The target was a DUF2591 domain-containing protein: MEDRELLELAAKASRQERSPAGDLWSNERGMLWNPLDDDGDALRLAIRLRLWLHVEEYSASARRAGGAWIGCEARLHGGIKAATRRAIVRAAAAIGKEM

The starting binder was a nanobody, numbered here sequentially along its chain: QVQLVQSGGGLVQAGGSLRLSCAASVRISSISILGWYRQAPGKQRELVADIFRDGITDYADSGKGRFTISRDNAKNTVYLQMNRLKPEDTAVYYCHAVVLGPRFIQAWGQGTQVTVSS

Here is the predicted structure of the unmutated complex.
């Protein structure tokens, strides 16, 4: 799944705001919303959706309440911080896909 | 690869007890998250309980206070003790394992039917 599609589905799940031009927007940062790149956007996404998160040295996993764990490997995504953000976004996107 | 083989289950009257077992093909001390899920007909699979490597447990509200997840490292087995069973607990129960190593690995057991009659 392409990153743009992941972000759109995650935004759907969290009812993320848009700029007048239609871009996904972070009111908190006053700039484009991107939880794949920004720790704050990712944490706020996880909080809004009440995601569970489990992080170890080499991979991270996230899920909705009652859902299966969705994992992400640090080696494939530039380290454990980026893998954690991606696990959060993937779990959020799974919610959005069901909507 | 992790393989999970379940045993236990069956038919029980309301108020009764069952213990489900799930044996792993790898040392369970190497598994990051062990859990039990269930799926009733026409419903989505839902979490029942997780146990993490450090021994922390989490329980879904539906079984809280009645169900206990535990493990025996020597037997490479995780258990779900289900007490005071209700007809609403009728479902196929699945054990689940997640390994958070350099590779992300997960596996599901084959499922076991639990039927609680009134």
């Amino acid at each position: 799944m392409e990153d743009r599609e992941l972000l759109e589905l995650a935004a759907k799940a969290s009812r993320q705001e848009r700029s007048p031009a239609g871009d996904l927007w972070s009111n908190e940062r006053g700039m484009l919303w991107n939880p794949l790149d920004d720790d704050g956007d990712a944490l706020r996404l996880a909080i809004r959706l009440r995601l569970w998160l489990h992080v170890e040295e080499y991979s991270a996993s996230a899920r909705r309440a009652g859902g299966a764990w969705i994992g992400c490997e640090a080696r494939l995504h530039g380290g454990i911080k980026a893998a954690t953000r991606r696990a959060i976004v993937r779990a959020a996107a799974a919610i959005g896909k069901e909507m | 690869q992790v393989q999970l083989v379940q045993s236990g289950g069956g038919l029980v009257q309301a108020g009764g007890s069952l213990r489900l077992s799930c044996a792993a093909s790898v040392r369970i001390s190497s598994i990051s998250i062990l859990g039990w899920y269930r799926q009733a007909p026409g419903k989505q699979r839902e979490l029942v309980a997780d146990i993490f490597r450090d021994g922390i447990t989490d329980y879904a509200d539906s079984g809280k206070g009645r169900f206990t997840i535990s493990r025996d490292n020597a037997k490479n087995t995780v258990y779900l003790q289900m007490n005071r069973l209700k007809p609403e607990d009728t479902a196929v129960y699945y054990c689940h394992a997640v390994v958070l190593g350099p590779r992300f690995i997960q596996a599901w057991g084959q499922g076991t039917q639990v039927t609680v009659s009134s």

The site lay on the target's strands and adjoining loops, from Trp52 to Arg75, with the aromatic rings of His54 and Trp69 alongside the charges of Glu56 and Arg63. The nanobody met it with all three CDRs and some framework. Every structure and binding effect you will meet here came from prediction, not from the bench. Each variant carried swaps in the binder and was compared with the parent, the best design up to that point.

We began with L100V, whose predicted effect on affinity was severely detrimental. In CDR3, Leu100 had packed against the target's His54, Glu56 and Ser61. With valine, the model could not place the binder confidently. Valine is shorter and branches closer to the backbone, so it may have failed to reach those partners.

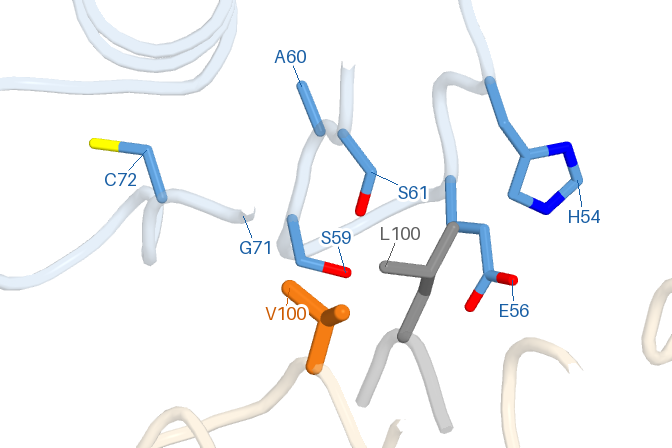
L100V beside the target's His54, Glu56 and Ser61, with the old side chain gray, the new one orange and target residues blue. Only one of the repeated predictions is pictured each time, with dashes for its possible hydrogen bonds; the text goes by what most predictions agree on, which may be fewer bonds.

G101S, next door, was computed to be highly unfavorable for binding. The backbone of Gly101 had hydrogen-bonded to the target's Ser59, and with serine no reliable pose emerged. Glycine tolerates tight spaces and unusual backbone angles, and the loop may have needed either.

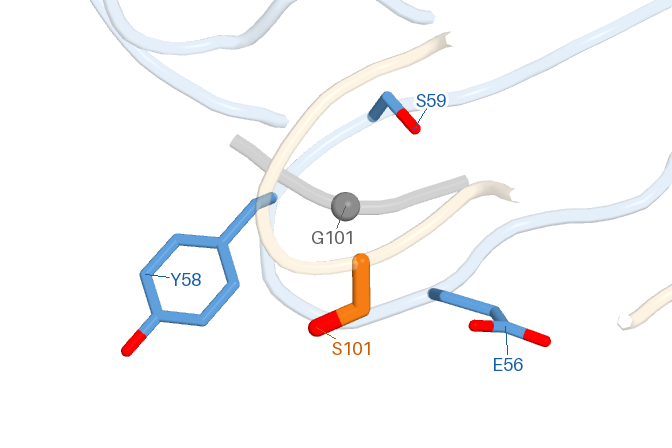
G101S with the target's Glu56, Tyr58 and Ser59.

Judged against the parent, I33Q brought a reduction in predicted binding. Ile33, in CDR1, had rested against the target's His54 and Trp69, whereas the variant's position was uncertain. A flexible, polar amide was presumably a poorer partner for those rings than a compact hydrocarbon.

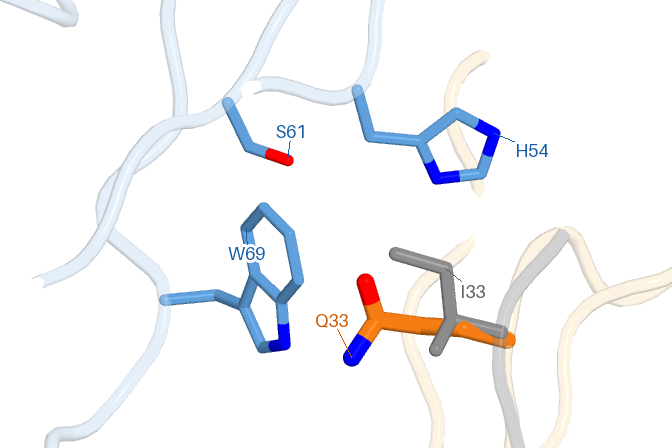
I33Q with the target's His54, Ser61 and Trp69.

From what the model said, L100R likely weakened binding greatly. You might have expected arginine to pair with the target's Glu56, but no dependable arrangement replaced leucine's packing. Together with valine, this suggested a space suited to leucine's particular length and nonpolar shape.

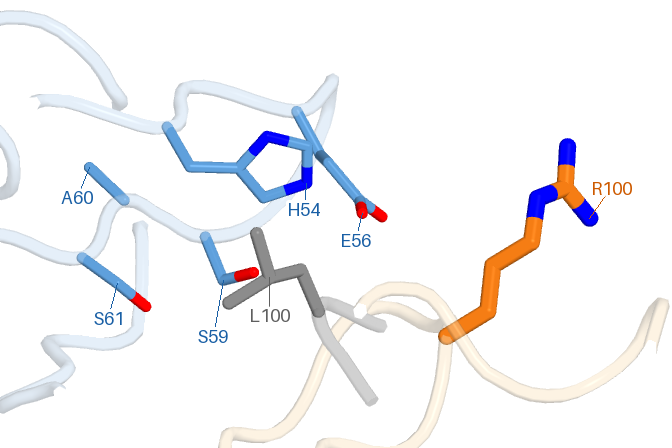
L100R with the target's His54, Glu56, Ser59, Ala60 and Ser61.

For S32E, the expected effect on affinity was detrimental. Ser32, in CDR1, had made a hydrogen bond to the target's Glu56, and the variant did not settle into a clear pose. Glutamate brought extra bulk and a matching negative charge, either of which could have interfered.

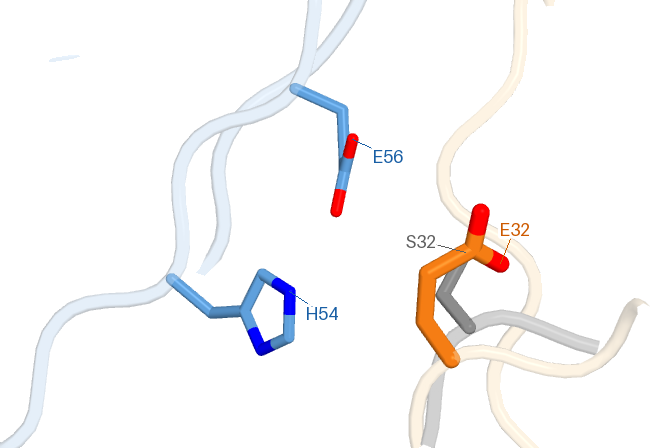
S32E with the target's His54 and Glu56.

G101Y came out as strongly unfavorable for predicted binding. A large ring now stood where glycine had bonded to the target's Ser59, and the docking became doubtful. Since little serine had also fared badly, the position seemed to want no side chain.

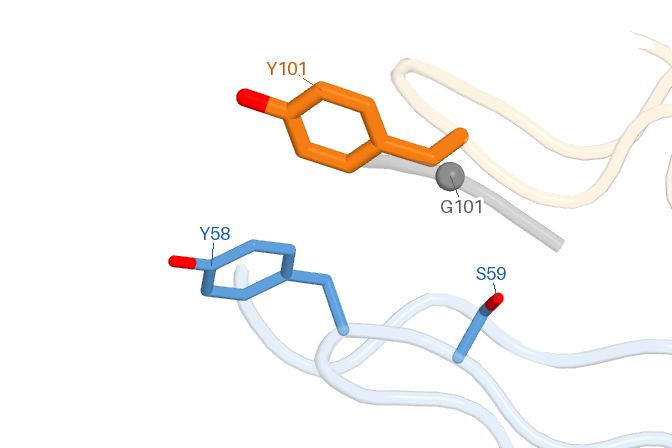
G101Y with the target's Tyr58 and Ser59.

With S32K, modelled binding fell far below the parent's. Lysine could in principle have replaced serine's hydrogen bond with a salt bridge to the target's Glu56, yet no convincing complex formed. Both charges had now lost here, hinting that size mattered.

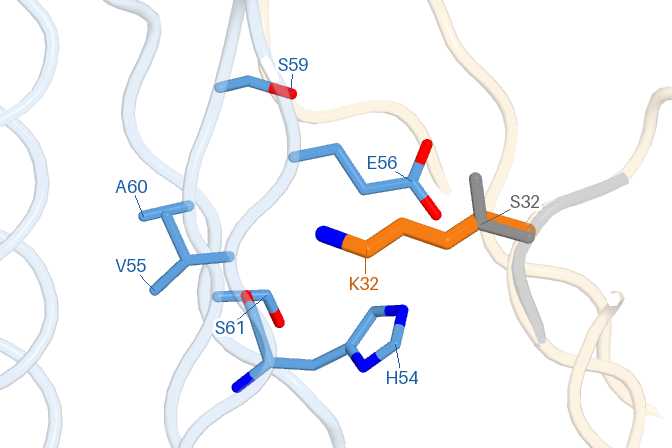
S32K laid onto the parent's pose, with the target's His54, Val55 and Glu56 among the residues drawn.

According to the model, F52W likely diminished binding sharply. Phe52, in CDR2, had shared the target's His54 and Trp69 with the binder's Ile33. Tryptophan kept the aromatic character but left the pose unresolved, perhaps because its double ring crowded that cluster.

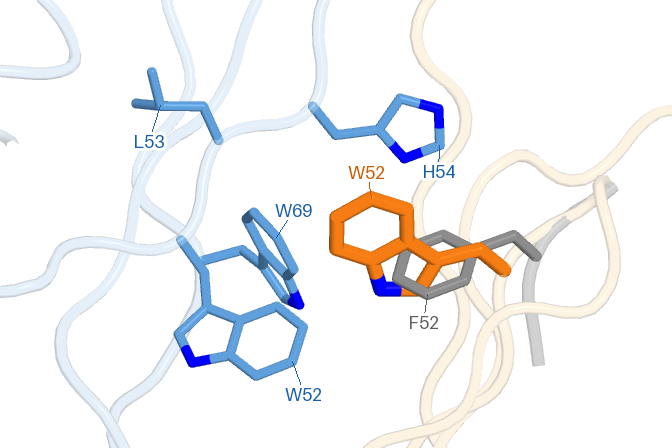
F52W with the target's Trp52, Leu53, His54 and Trp69.

The predicted effect of Q106M on affinity was beneficial. This CDR3 position only grazed the target's Trp69, before and after. Elsewhere, the binder's Tyr37 gained packing against the target's Gly67, and Leu100 exchanged the target's Ser61 for Ser59. Nonpolar methionine may have suited the neighborhood of a tryptophan, though its own contacts did not explain the gain. This variant became the parent.

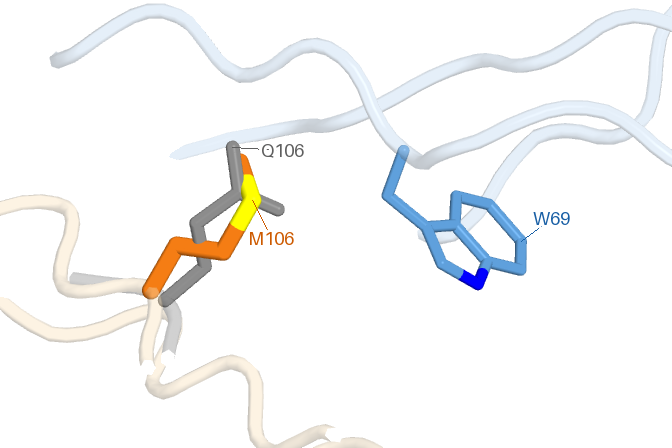
Q106M with the target's Trp69.

S32T and D58S, made together, were computed to be very unfavorable for binding. Threonine kept the hydroxyl that had bonded to the target's Glu56 but added a methyl group. In CDR2, serine replaced an aspartate that had packed on the target's Trp52 and formed a salt bridge with Arg63. The model found no trustworthy pose, and neither swap could be singled out.

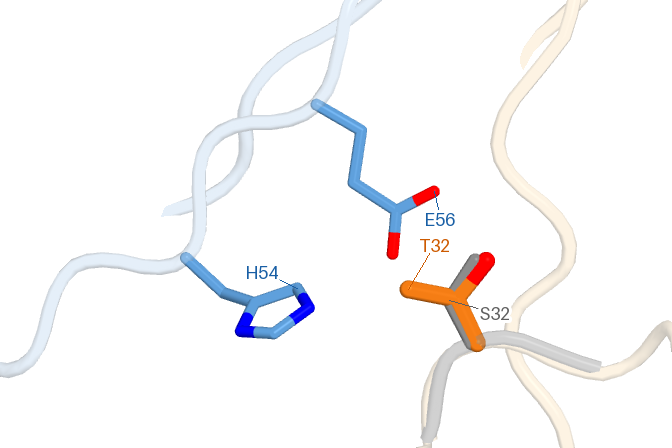
S32T laid onto the parent's pose, with the target's His54 and Glu56.

Against the parent, S32L meant a large reduction in predicted binding. Leucine could not supply serine's hydrogen bond to the target's Glu56, and the binder's placement became unreliable. This again fitted a preference for something small and polar.

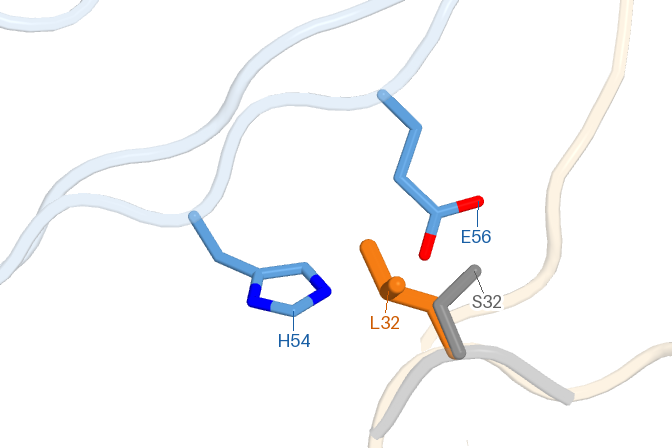
S32L laid onto the parent's pose, with the target's His54 and Glu56.

The model indicated that F104K likely cost a great deal of binding. Phe104, in CDR3, had packed on the target's Gly71 and Glu73, with a backbone hydrogen bond to the latter. Despite that nearby acid, lysine yielded no well-defined complex. Nonpolar cover for the strand probably mattered more than complementary charge.

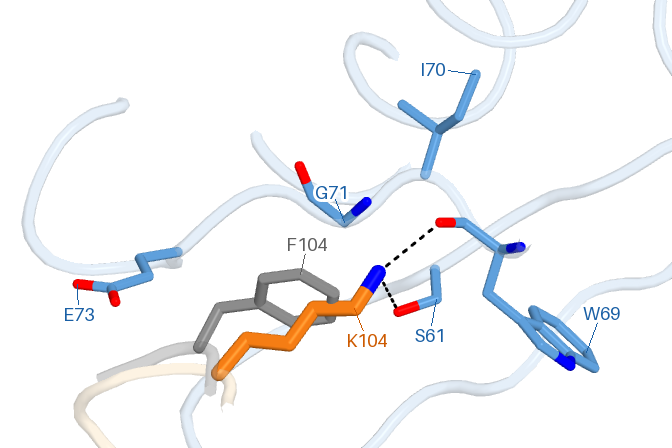
F104K with the target's Trp69, Gly71 and Glu73 among the residues drawn.

For P102R, essentially no effect on affinity was expected. In the parent, this CDR3 proline packed on the target's Tyr58 and made a backbone hydrogen bond to Arg75. Arginine lost the bond but kept the packing, which was apparently enough. The parent kept its proline.

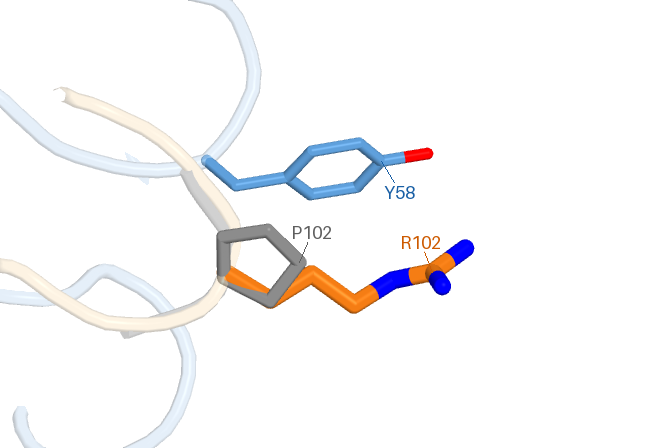
P102R with the target's Tyr58.

I33F was predicted to be deeply unfavorable for binding. Phenylalanine might have stacked on the target's His54 and Trp69, where isoleucine had packed, but the model reached no firm pose. Taken with glutamine, it suggested that this spot needed a side chain both nonpolar and compact.

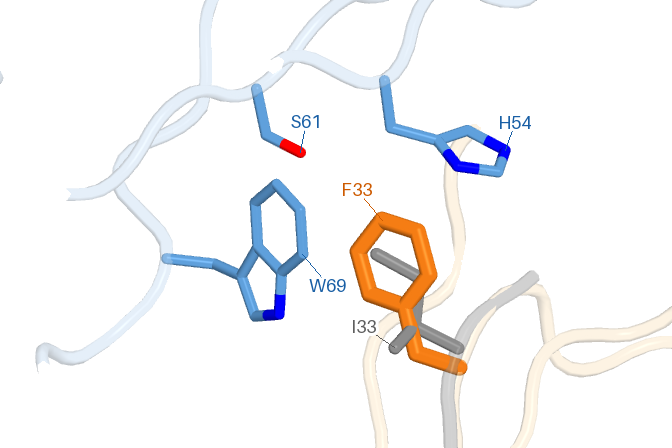
I33F with the target's His54, Ser61 and Trp69.

S32D combined with M106D left computed binding far weaker than the parent's. Here we did have contacts to inspect. Asp32 pressed against the target's Glu56, putting like charges where a hydrogen bond had been. Asp106 lost methionine's light touch on the target's Trp69 and held no steady contact, while the binder's Tyr37 stopped packing on the target's Gly67. Repulsion and lost packing could both have contributed.

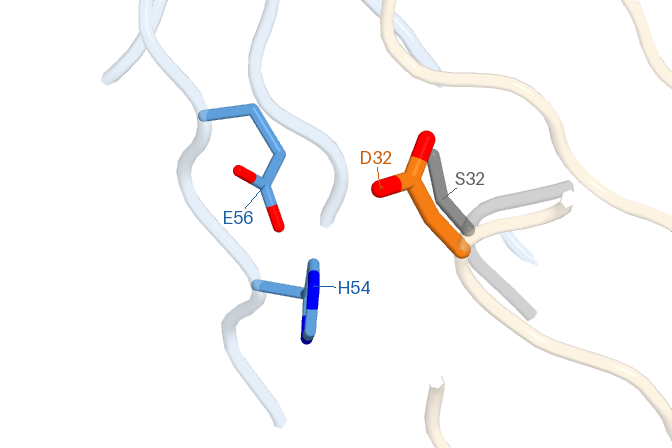
S32D with the target's His54 and Glu56.

From what the model said, D58N with F104L likely enhanced binding greatly. Asn58 still packed on the target's Trp52, although the salt bridge to Arg63 was gone. Leu104 kept phenylalanine's packing on the target's Gly71 and Glu73, and the backbone hydrogen bond too. Elsewhere, the binder's Met106 now packed on the target's Trp69 and Ile70, and its framework Trp108 on Ala68, while its Asp50 lost a hydrogen bond to the target's Trp69. The smaller leucine may have let CDR3 settle closer, but neither swap was tested alone, so the credit belonged to the pair. Both were kept.

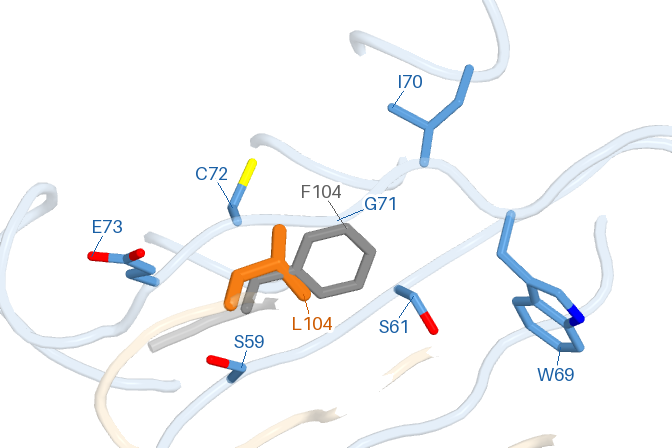
F104L with the target's Trp69, Ile70, Gly71 and Glu73 among the residues drawn.

That brought us to the best design overall, carrying Q106M, D58N and F104L, with a confidently modelled interface and predicted binding far better than at the start: QVQLVQSGGGLVQAGGSLRLSCAASVRISSISILGWYRQAPGKQRELVADIFRDGITNYADSGKGRFTISRDNAKNTVYLQMNRLKPEDTAVYYCHAVVLGPRLIMAWGQGTQVTVSS

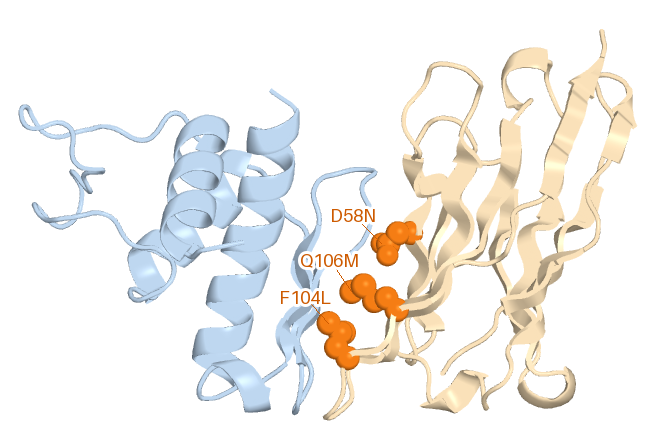
The whole final complex, with the target pale blue, the binder pale orange and the side chains that differ from the start as orange spheres.

So what did this target want? The predictions favored closely fitted nonpolar packing around its His54 and Trp69, supplied by the binder's Ile33, Phe52 and Leu100. They favored a small hydroxyl, Ser32, facing the target's Glu56, and no side chain at binder position 101, whose backbone bonded to the target's Ser59. Further along CDR3, they favored nonpolar Leu104 and Met106 against the target's stretch from Trp69 to Glu73. Neutral asparagine served at binder position 58, at least alongside Leu104, and position 102 tolerated arginine.

The binder's Asp50 and Arg53 kept their salt bridges to the target's Arg63 and Glu56, and its Tyr37 and Leu47 held the target's Gly67 and Gly66, though none of the four was varied. What the predictions argued against was larger rings at binder positions 33 and 52, shortening Leu100, replacing Ser32 or Gly101, and putting charges at 32, 100 or 104, even when an opposite charge on the target lay close by.